An arginine near the N-terminus stood out in this site on a bacterial DUF2200 domain-containing protein, offering a long, positively charged side chain beside a largely helical surface.

The target sequence was: MEKHRIYSVSVASVYPHYVAKAEKKGRTKAEVDEIICWLTGYGPQALDDQLAKNTSLENFFAQAPRMNPSRSLITGVICGVRVEEIQDTTMREIRYLDKLIDELAKGKAMDKILRK

The starting binder was a 121-residue nanobody (VHH): EVQLVESGGGVVQPGGSLRLSCAASGFTFSNYDMSWVRQAPGKGPEWVSAIDAIYGIAYYADSVKGRFTISRDNSKNTLYLQMNSLRPEDTALYYCAKDDGNGPRSSFEISSQGTLVTVSS

The two are predicted to dock like this:
């Protein structure tokens, strides 16, 4: 089965997009980092290390210390697709992060974004 | 309905440049990865380039890397292809299309006339 071309893209390549999207709406890099760390269980230094190593998105999620079990509460549409309907695990983890950053950019409060 | 209208083609000498545009309407442009596909006379369609909808990351076929640049302006519902250092083998009818992002064998929904690029002395 052919993988989506985004799987081999580094997390470092997409990370500036997340920060820029948030900052354009008056939100912060610190909030972006908090969302990523909440979702994946990486600590702040571990996240920085993964960015510096150009870890692929596929490996980034596969090597995550602890994917947050409350991520299953994330629902809704991103890029025309409902995240809760995505079957491929890697694609779903990527789209969960995309969805949470979209919520941040749309002004949602952090305590609503970080499900639980 | 869905419309994709390409423009900017023409006749240029080898080494020349052209900038193609694709005006989109009838769908939420910003939700879709977009691609350029070309078809040379007597050949099947060849994927040229894609740009992702969320991150703006660009992808290129090996035959055009370093010479072509894809970009998009979501506020104008427009896709662009800057073509530099053109070669005779770049001669083709160029189309834009919605891209599903599925690897190098992505499906292409071609529903437009295209714009003709001719590279010759």

All structures and outcomes described here were computed, and none was tested by experiment. Numbering runs sequentially along each chain and follows no antibody scheme.

In the starting model that arginine, target R5, formed a salt bridge with binder D99 and a hydrogen bond with binder S106, both in CDR3, and lay against binder Y59. From CDR2, binder I54 and Y55 reached the surface around target H17 and D98. Each variant was made from, and compared with, the best design so far, called the baseline.

## Variant 1: A50Y, Y55N, G101W

Binder A50, at the start of CDR2, had grazed target R5, and the G101 backbone had hydrogen-bonded to target H4. Y55 had nestled among target I6, V14, H17, Y18 and D98, hydrogen-bonding to the last two. When introduced together, A50Y, Y55N and G101W severely impaired predicted binding. The binder could no longer be placed reliably. Losing the tyrosine ring was a plausible cause, though either added bulky residue could have contributed.

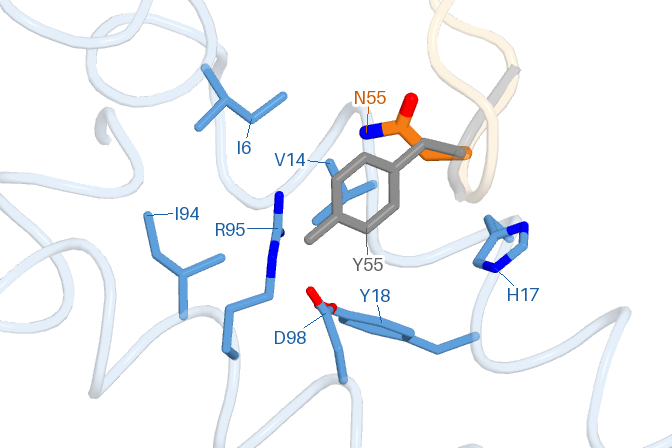
Y55N overlaid on the earlier pose, with the old side chain gray, the new one orange and target residues, including H17, Y18 and D98, blue. In every panel, a dashed line is a polar contact in that particular model; a bond that most other predictions lack is treated as absent in the text.

## Variant 2: I54D, D99I, G101L

Binder I54 had rested against target H17, C79 and D98, while D99 paired with target R5 and G101 bonded to target H4. Introducing I54D, D99I and G101L lowered predicted binding sharply. No dependable pose emerged. The set removed a salt bridge and probably put an acid near target D98, but the individual costs could not be separated.

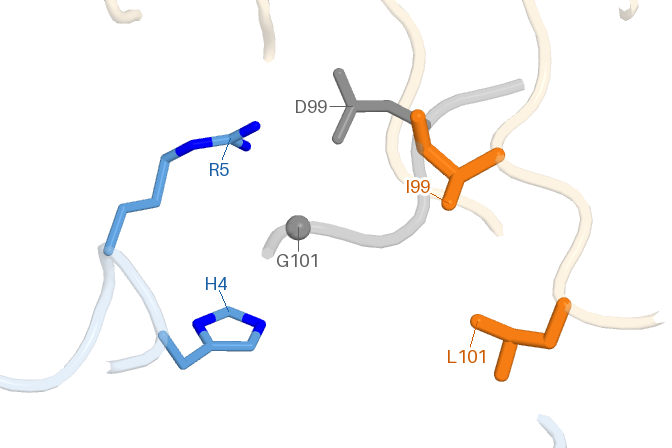
G101L and D99I overlaid on the earlier pose, beside target H4 and R5.

## Variant 3: Y59R

Binder Y59, on the strand leaving CDR2, had lain against target R5 and V9. Once the binder took on Y59R, its expected engagement with the target was greatly impaired. Its position became uncertain, perhaps because the new positive charge repelled target R5.

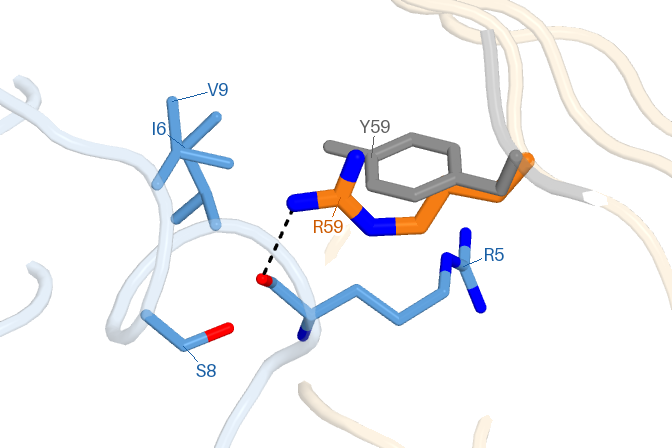
Y59R with target R5, I6, S8 and V9.

## Variant 4: I57V, Y59G, N102M

Binder I57 in CDR2 had brushed target I6, V9, S13 and V14, and N102 in CDR3 had brushed target H4 and R5. Y59 had made firmer contact with target R5 and V9. With I57V, Y59G and N102M made, the binder was predicted to bind far worse. The complex had no trustworthy arrangement. Glycine may have loosened the strand as well as removing the ring, although it was not tested alone.

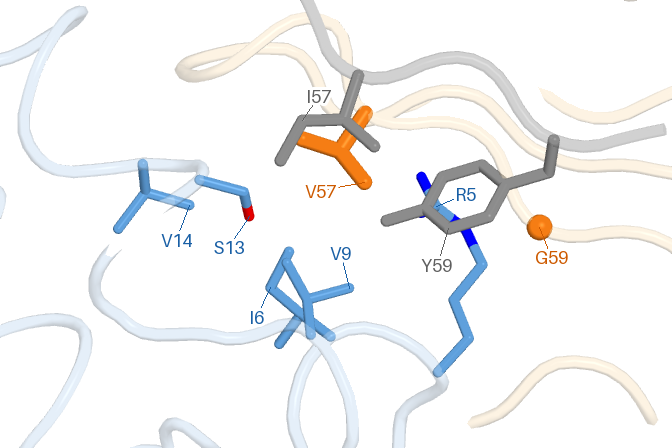
I57V and Y59G with target R5, I6, V9, S13 and V14.

## Variant 5: A53Y

A53Y enlarged a CDR2 residue that had only skimmed target C79. Predicted affinity fell steeply. Without a reliable pose, no contacts could explain the loss, but there may have been too little room for a ring.

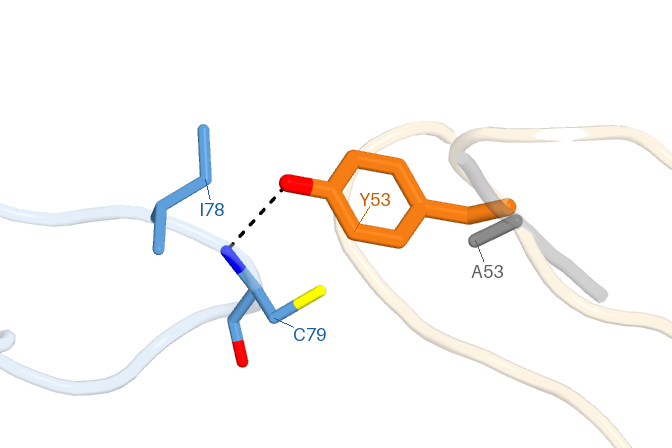
A53Y with target I78 and C79.

## Variant 6: R105E

R105E reversed the charge of a CDR3 residue in marginal contact with target E2. Its effect was to keep predicted affinity about unchanged, and it was not adopted. The glutamate found no stable partner. Binder S106 lost its hydrogen bond to target R5 while binder N31 gained contact with target C79, changes that may have offset each other.

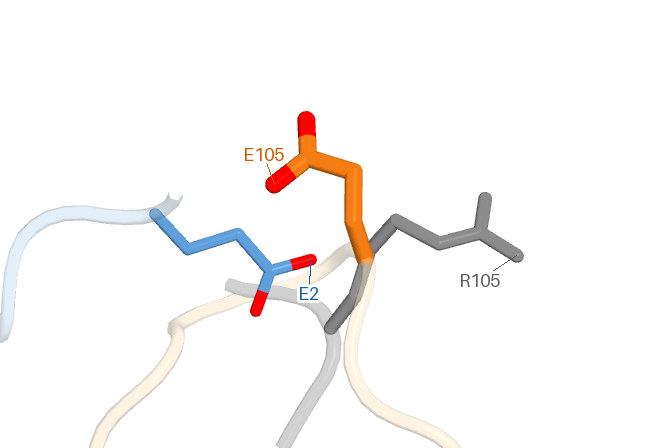
R105E with target E2.

## Variant 7: Y59Q

Y59Q replaced the ring lying against target R5 and V9 with a neutral amide. When introduced into the binder, it impaired predicted binding. The pose was again uncertain. The penalty was smaller than with arginine, consistent with positive charge being an extra liability near target R5.

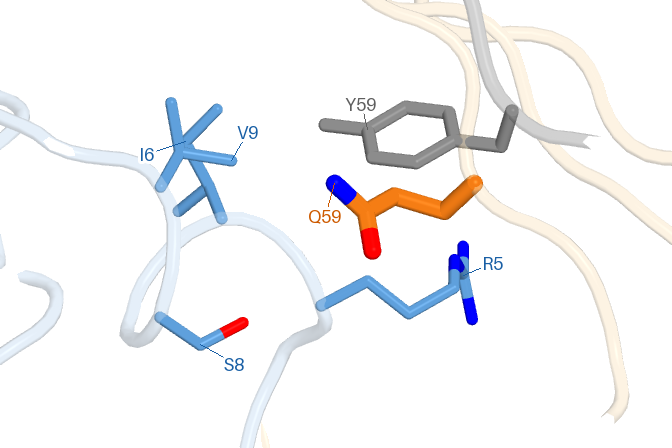
Y59Q with target R5, I6, S8 and V9.

## Variant 8: Y55T

Y55T altered only the CDR2 tyrosine that sat among target I6, V14 and H17 and bonded to Y18 and D98. Introducing it lowered predicted binding drastically. No credible placement remained. Threonine has a hydroxyl too, but it was probably too short to reach those polar partners or fill the space left by the ring.

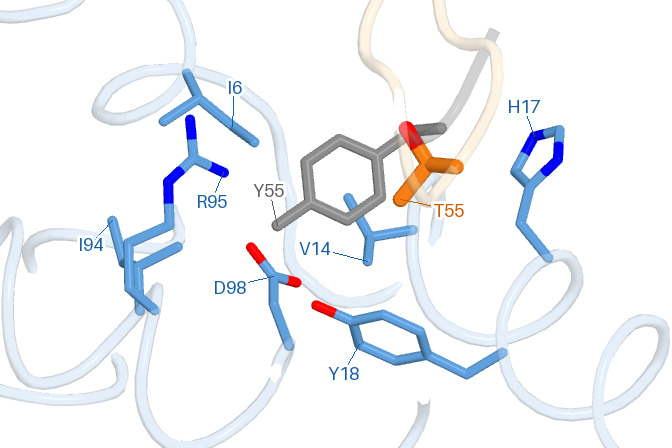
Y55T with target residues including I6, V14, H17, Y18 and D98.

## Variant 9: N102Y

Binder N102 in CDR3 had made only glancing contact with target H4 and R5. Once the binder took on N102Y, its expected engagement was enhanced, and this variant became the baseline. The tyrosine lay along target E2, K3 and H4. Its broad ring probably gave that N-terminal loop a surface to rest on that the small amide could not supply.

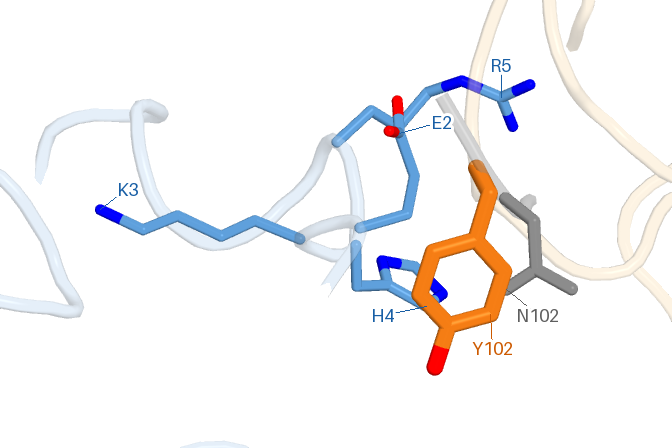
N102Y with target E2, K3, H4 and R5.

## Variant 10: I54Y

In the new baseline, binder I54 in CDR2 had leaned on target C79 and D98. With I54Y made, the binder was predicted to bind better, and the mutation was carried forward with N102Y. The tyrosine contacted target I78, C79, D98 and D102, and hydrogen-bonded to K21, D102 and the D98 backbone. This mixed patch seemed to suit a ring with a polar tip, since an isoleucine side chain cannot form hydrogen bonds.

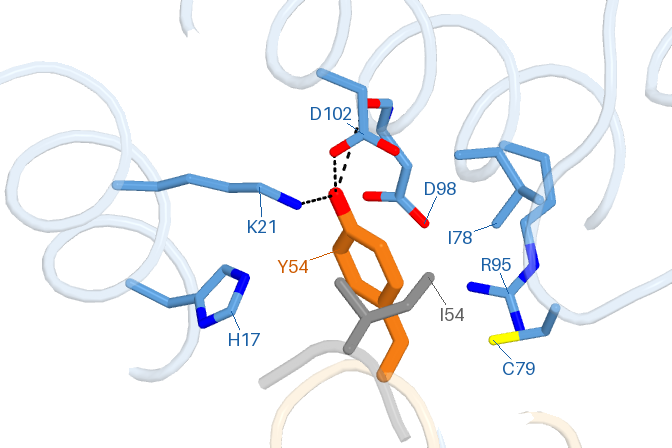
I54Y with target residues including K21, I78, C79, D98 and D102.

## Variant 11: A50V, D99S, G101A

A50V, D99S and G101A all changed neighbors of target R5. Binder A50 had grazed it, D99 had formed the salt bridge, and G101 by now shared a backbone hydrogen bond with it. Computed affinity dropped heavily.

V50 pressed against target R5, S99 had no lasting contact, and the A101 backbone bonded to target H4 instead. Binder D33 took up a salt bridge with R5, while Y102 left target E2, K3 and H4 for I78 and V81. The set apparently rearranged CDR3, and the substitute salt bridge did not compensate.

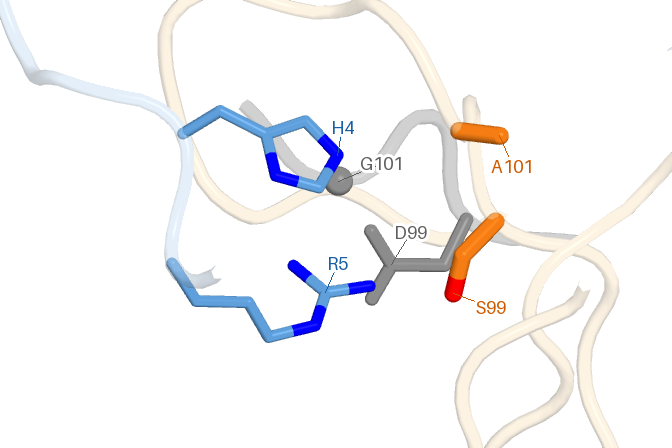
G101A and D99S with target H4 and R5.

## Variant 12: R105E

R105E returned on a baseline where binder R105 had no consistent target contact. What it did was leave modelled affinity about the same, so the baseline stood. The glutamate sat near the like-charged target E2, but any repulsion appeared to cost little.

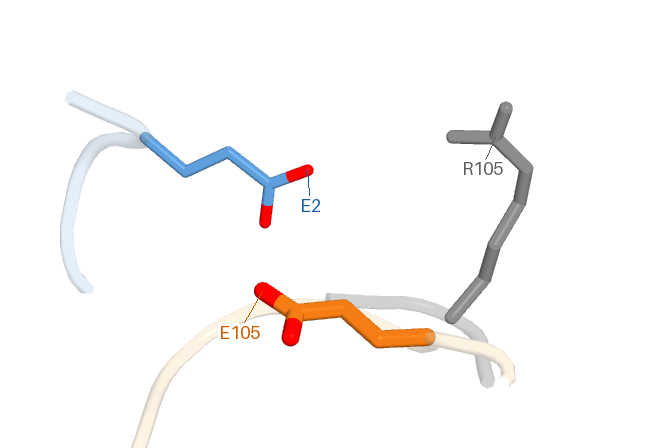
R105E beside target E2.

## Variant 13: A53L, Y55H, Y59D

Binder A53 had skimmed target C79, Y55 had occupied the surface around target Y18 and D98, and Y59 had covered target R5 and V9. When introduced together, A53L, Y55H and Y59D badly impaired predicted binding. The pose could not be trusted. Earlier single mutations made both added bulk at 53 and loss of Y55 reasonable suspects, without settling the cause here.

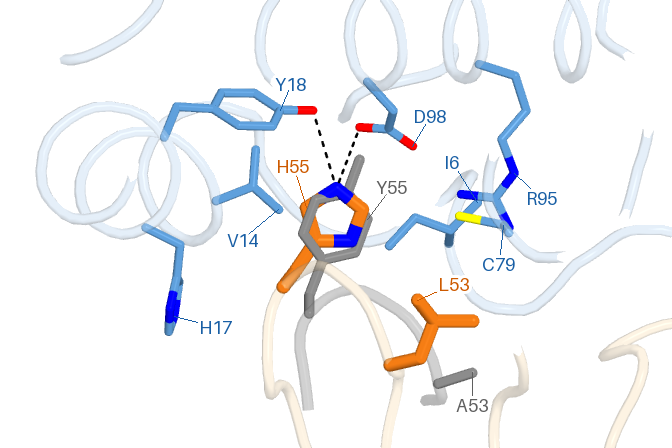
Y55H and A53L with target residues including H17, Y18, C79 and D98.

## Variant 14: D33Y

Binder D33 in CDR1 had lightly touched target H4 and R5. Introducing D33Y lowered predicted binding by a wide margin. The ring met target H4, binder W47 met target R5, and the G101 backbone bonded to H4, but Y54 lost its hydrogen bond and packing with target D102. The bulkier residue may have shifted the binder, and removing an acid near R5 may also have hurt.

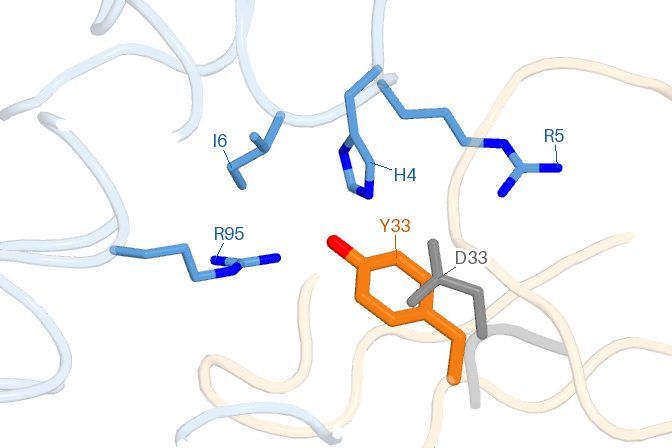
D33Y with target H4, R5, I6 and R95.

## Variant 15: Y59D

Binder Y59 still lay against target R5 and V9. When the binder took on Y59D alone, its expected engagement was roughly preserved, and the baseline kept tyrosine. The aspartate made no steady contact. Binder N31 bonded to the target G80 backbone, the G103 backbone bonded to target R5, and I57 replaced Y55 against target H17.

The ring was thus dispensable here. An acid may have suited the vicinity of R5 better than glutamine or arginine, although those were tested on an earlier, possibly less tolerant baseline.

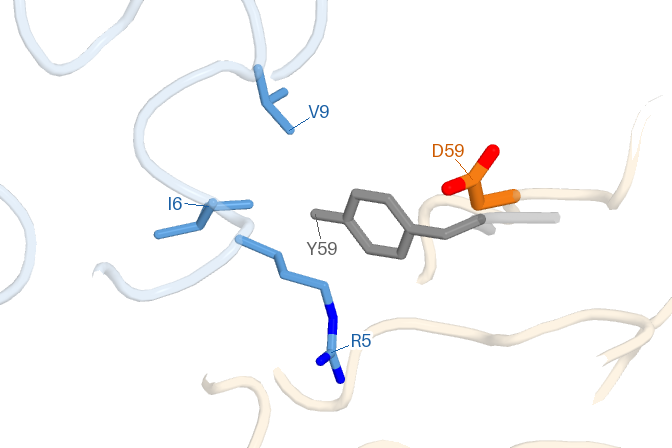
Y59D with target R5, I6 and V9.

## Variant 16: D100S, G103L, R105E

In CDR3, binder D100 had grazed target H4, G103 had grazed target R5, and R105 had lacked a stable partner. With D100S, G103L and R105E made, the binder was predicted to bind better, and all three entered the baseline.

S100 still only brushed target H4. L103 formed a backbone-to-backbone hydrogen bond with target K3 and lay against R5, while E105 both contacted R5 and formed a salt bridge with it. Binder framework residue W47 also met R5. Enclosing the arginine's hydrocarbon stem while pairing its charge probably helped. R105E had been neutral alone, so any benefit from it seemed to depend on its companions.

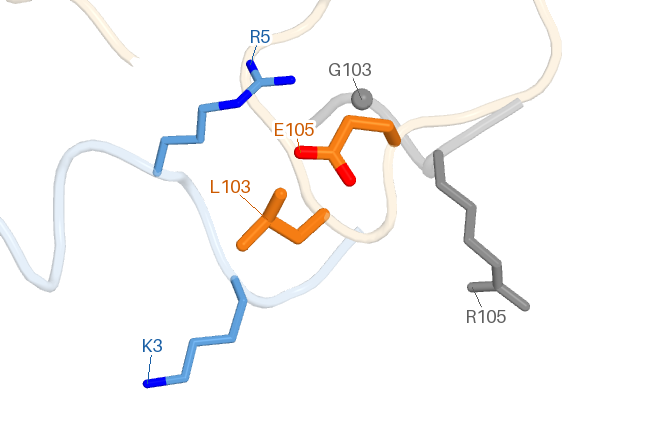
G103L and R105E with target K3 and R5, the old binder overlaid on the new pose.

## Variant 17: Y102W

Y102W enlarged the CDR3 ring lying along target E2, K3 and H4. Predicted affinity stayed essentially flat, and tyrosine was retained. Tryptophan kept those contacts and also reached target Y7, D88 and M91, while the binder S100 backbone bonded to target H4. The extra contacts brought no evident gain, suggesting that either ring supplied what mattered.

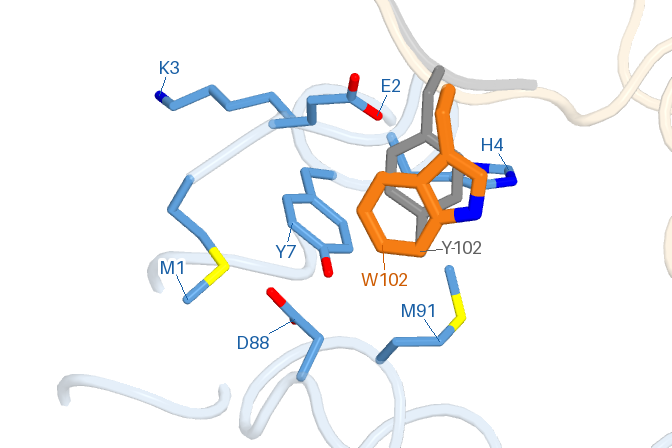
Y102W with target M1, E2, K3, H4, Y7, D88 and M91.

## Variant 18: G101N

G101N added a side chain to the CDR3 glycine whose backbone bonded to that of target R5. The result was lower predicted affinity. Asparagine preserved that bond, added a further hydrogen bond to R5, and contacted target H4 and R5, so the contacts did not explain the loss. The loop may have favored a backbone shape most easily adopted by glycine.

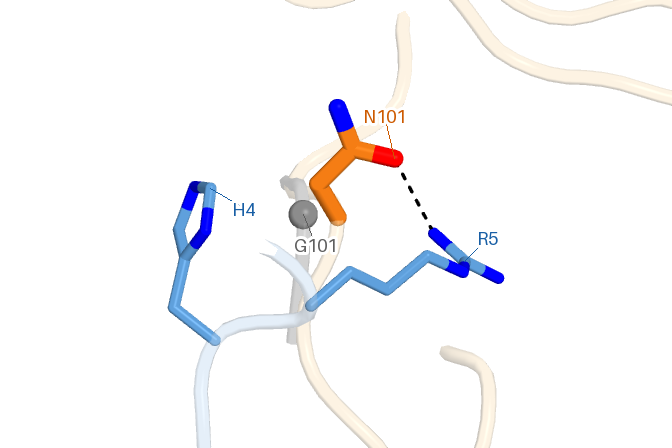
G101N with target H4 and R5.

## Variant 19: D99E

D99E lengthened the CDR3 acid paired with target R5 by one methylene group. When introduced into the binder, it strongly impaired predicted binding. The salt bridge survived, and binder D33 gained a hydrogen bond to target H4, leaving no obvious cause among the contacts. The longer side chain may have strained the close arrangement around R5.

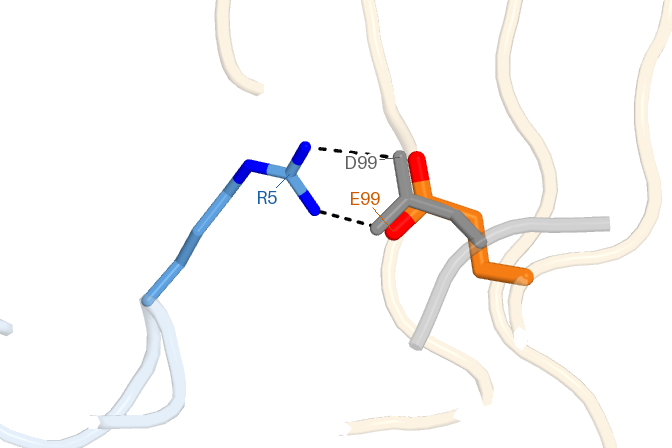
D99E with target R5.

## What the predictions favored

The best design was variant 16, which carried I54Y, D100S, N102Y, G103L and R105E. It had a confidently modelled interface and was predicted to bind far better than the starting nanobody.

Its sequence was: EVQLVESGGGVVQPGGSLRLSCAASGFTFSNYDMSWVRQAPGKGPEWVSAIDAYYGIAYYADSVKGRFTISRDNSKNTLYLQMNSLRPEDTALYYCAKDSGYLPESSFEISSQGTLVTVSS

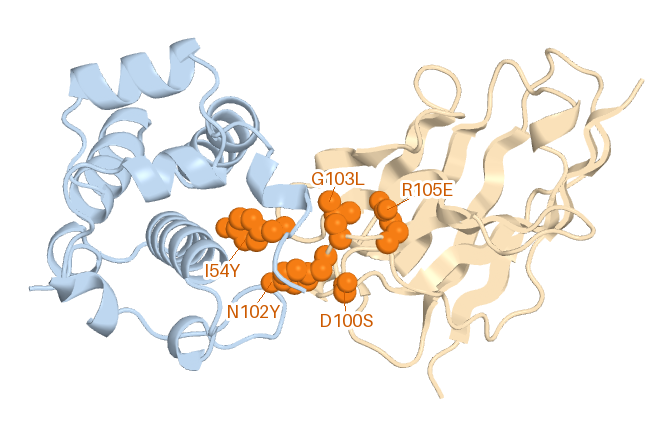
The whole final complex, with the target pale blue, the binder pale orange and the side chains that differ from the start shown as orange spheres.

The predictions favored a binder that surrounded target R5. Binder D99 and E105 paired with its charge, W47, Y59 and L103 lay against it, and G101 bonded to its backbone. Position 99 favored aspartate even over glutamate, and position 101 did best as glycine. S100, L103 and E105 were supported only as a set. Next to them, an aromatic residue at binder position 102, either tyrosine or tryptophan, covered target E2, K3 and H4.

On the neighboring surface, the predictions favored tyrosines at binder positions 54 and 55, each combining ring contacts with hydrogen bonds. Y54 reached target K21 and D102, and Y55 reached target Y18 and D98.

The changes to avoid in the binder, by these predictions, were a smaller residue at 55, a bulky ring at 33 or 53 despite their sparse contacts, and positive charge at 59. Glutamine at 59 was also unfavorable on the starting design, whereas aspartate was tolerated once Y54 and Y102 were in place.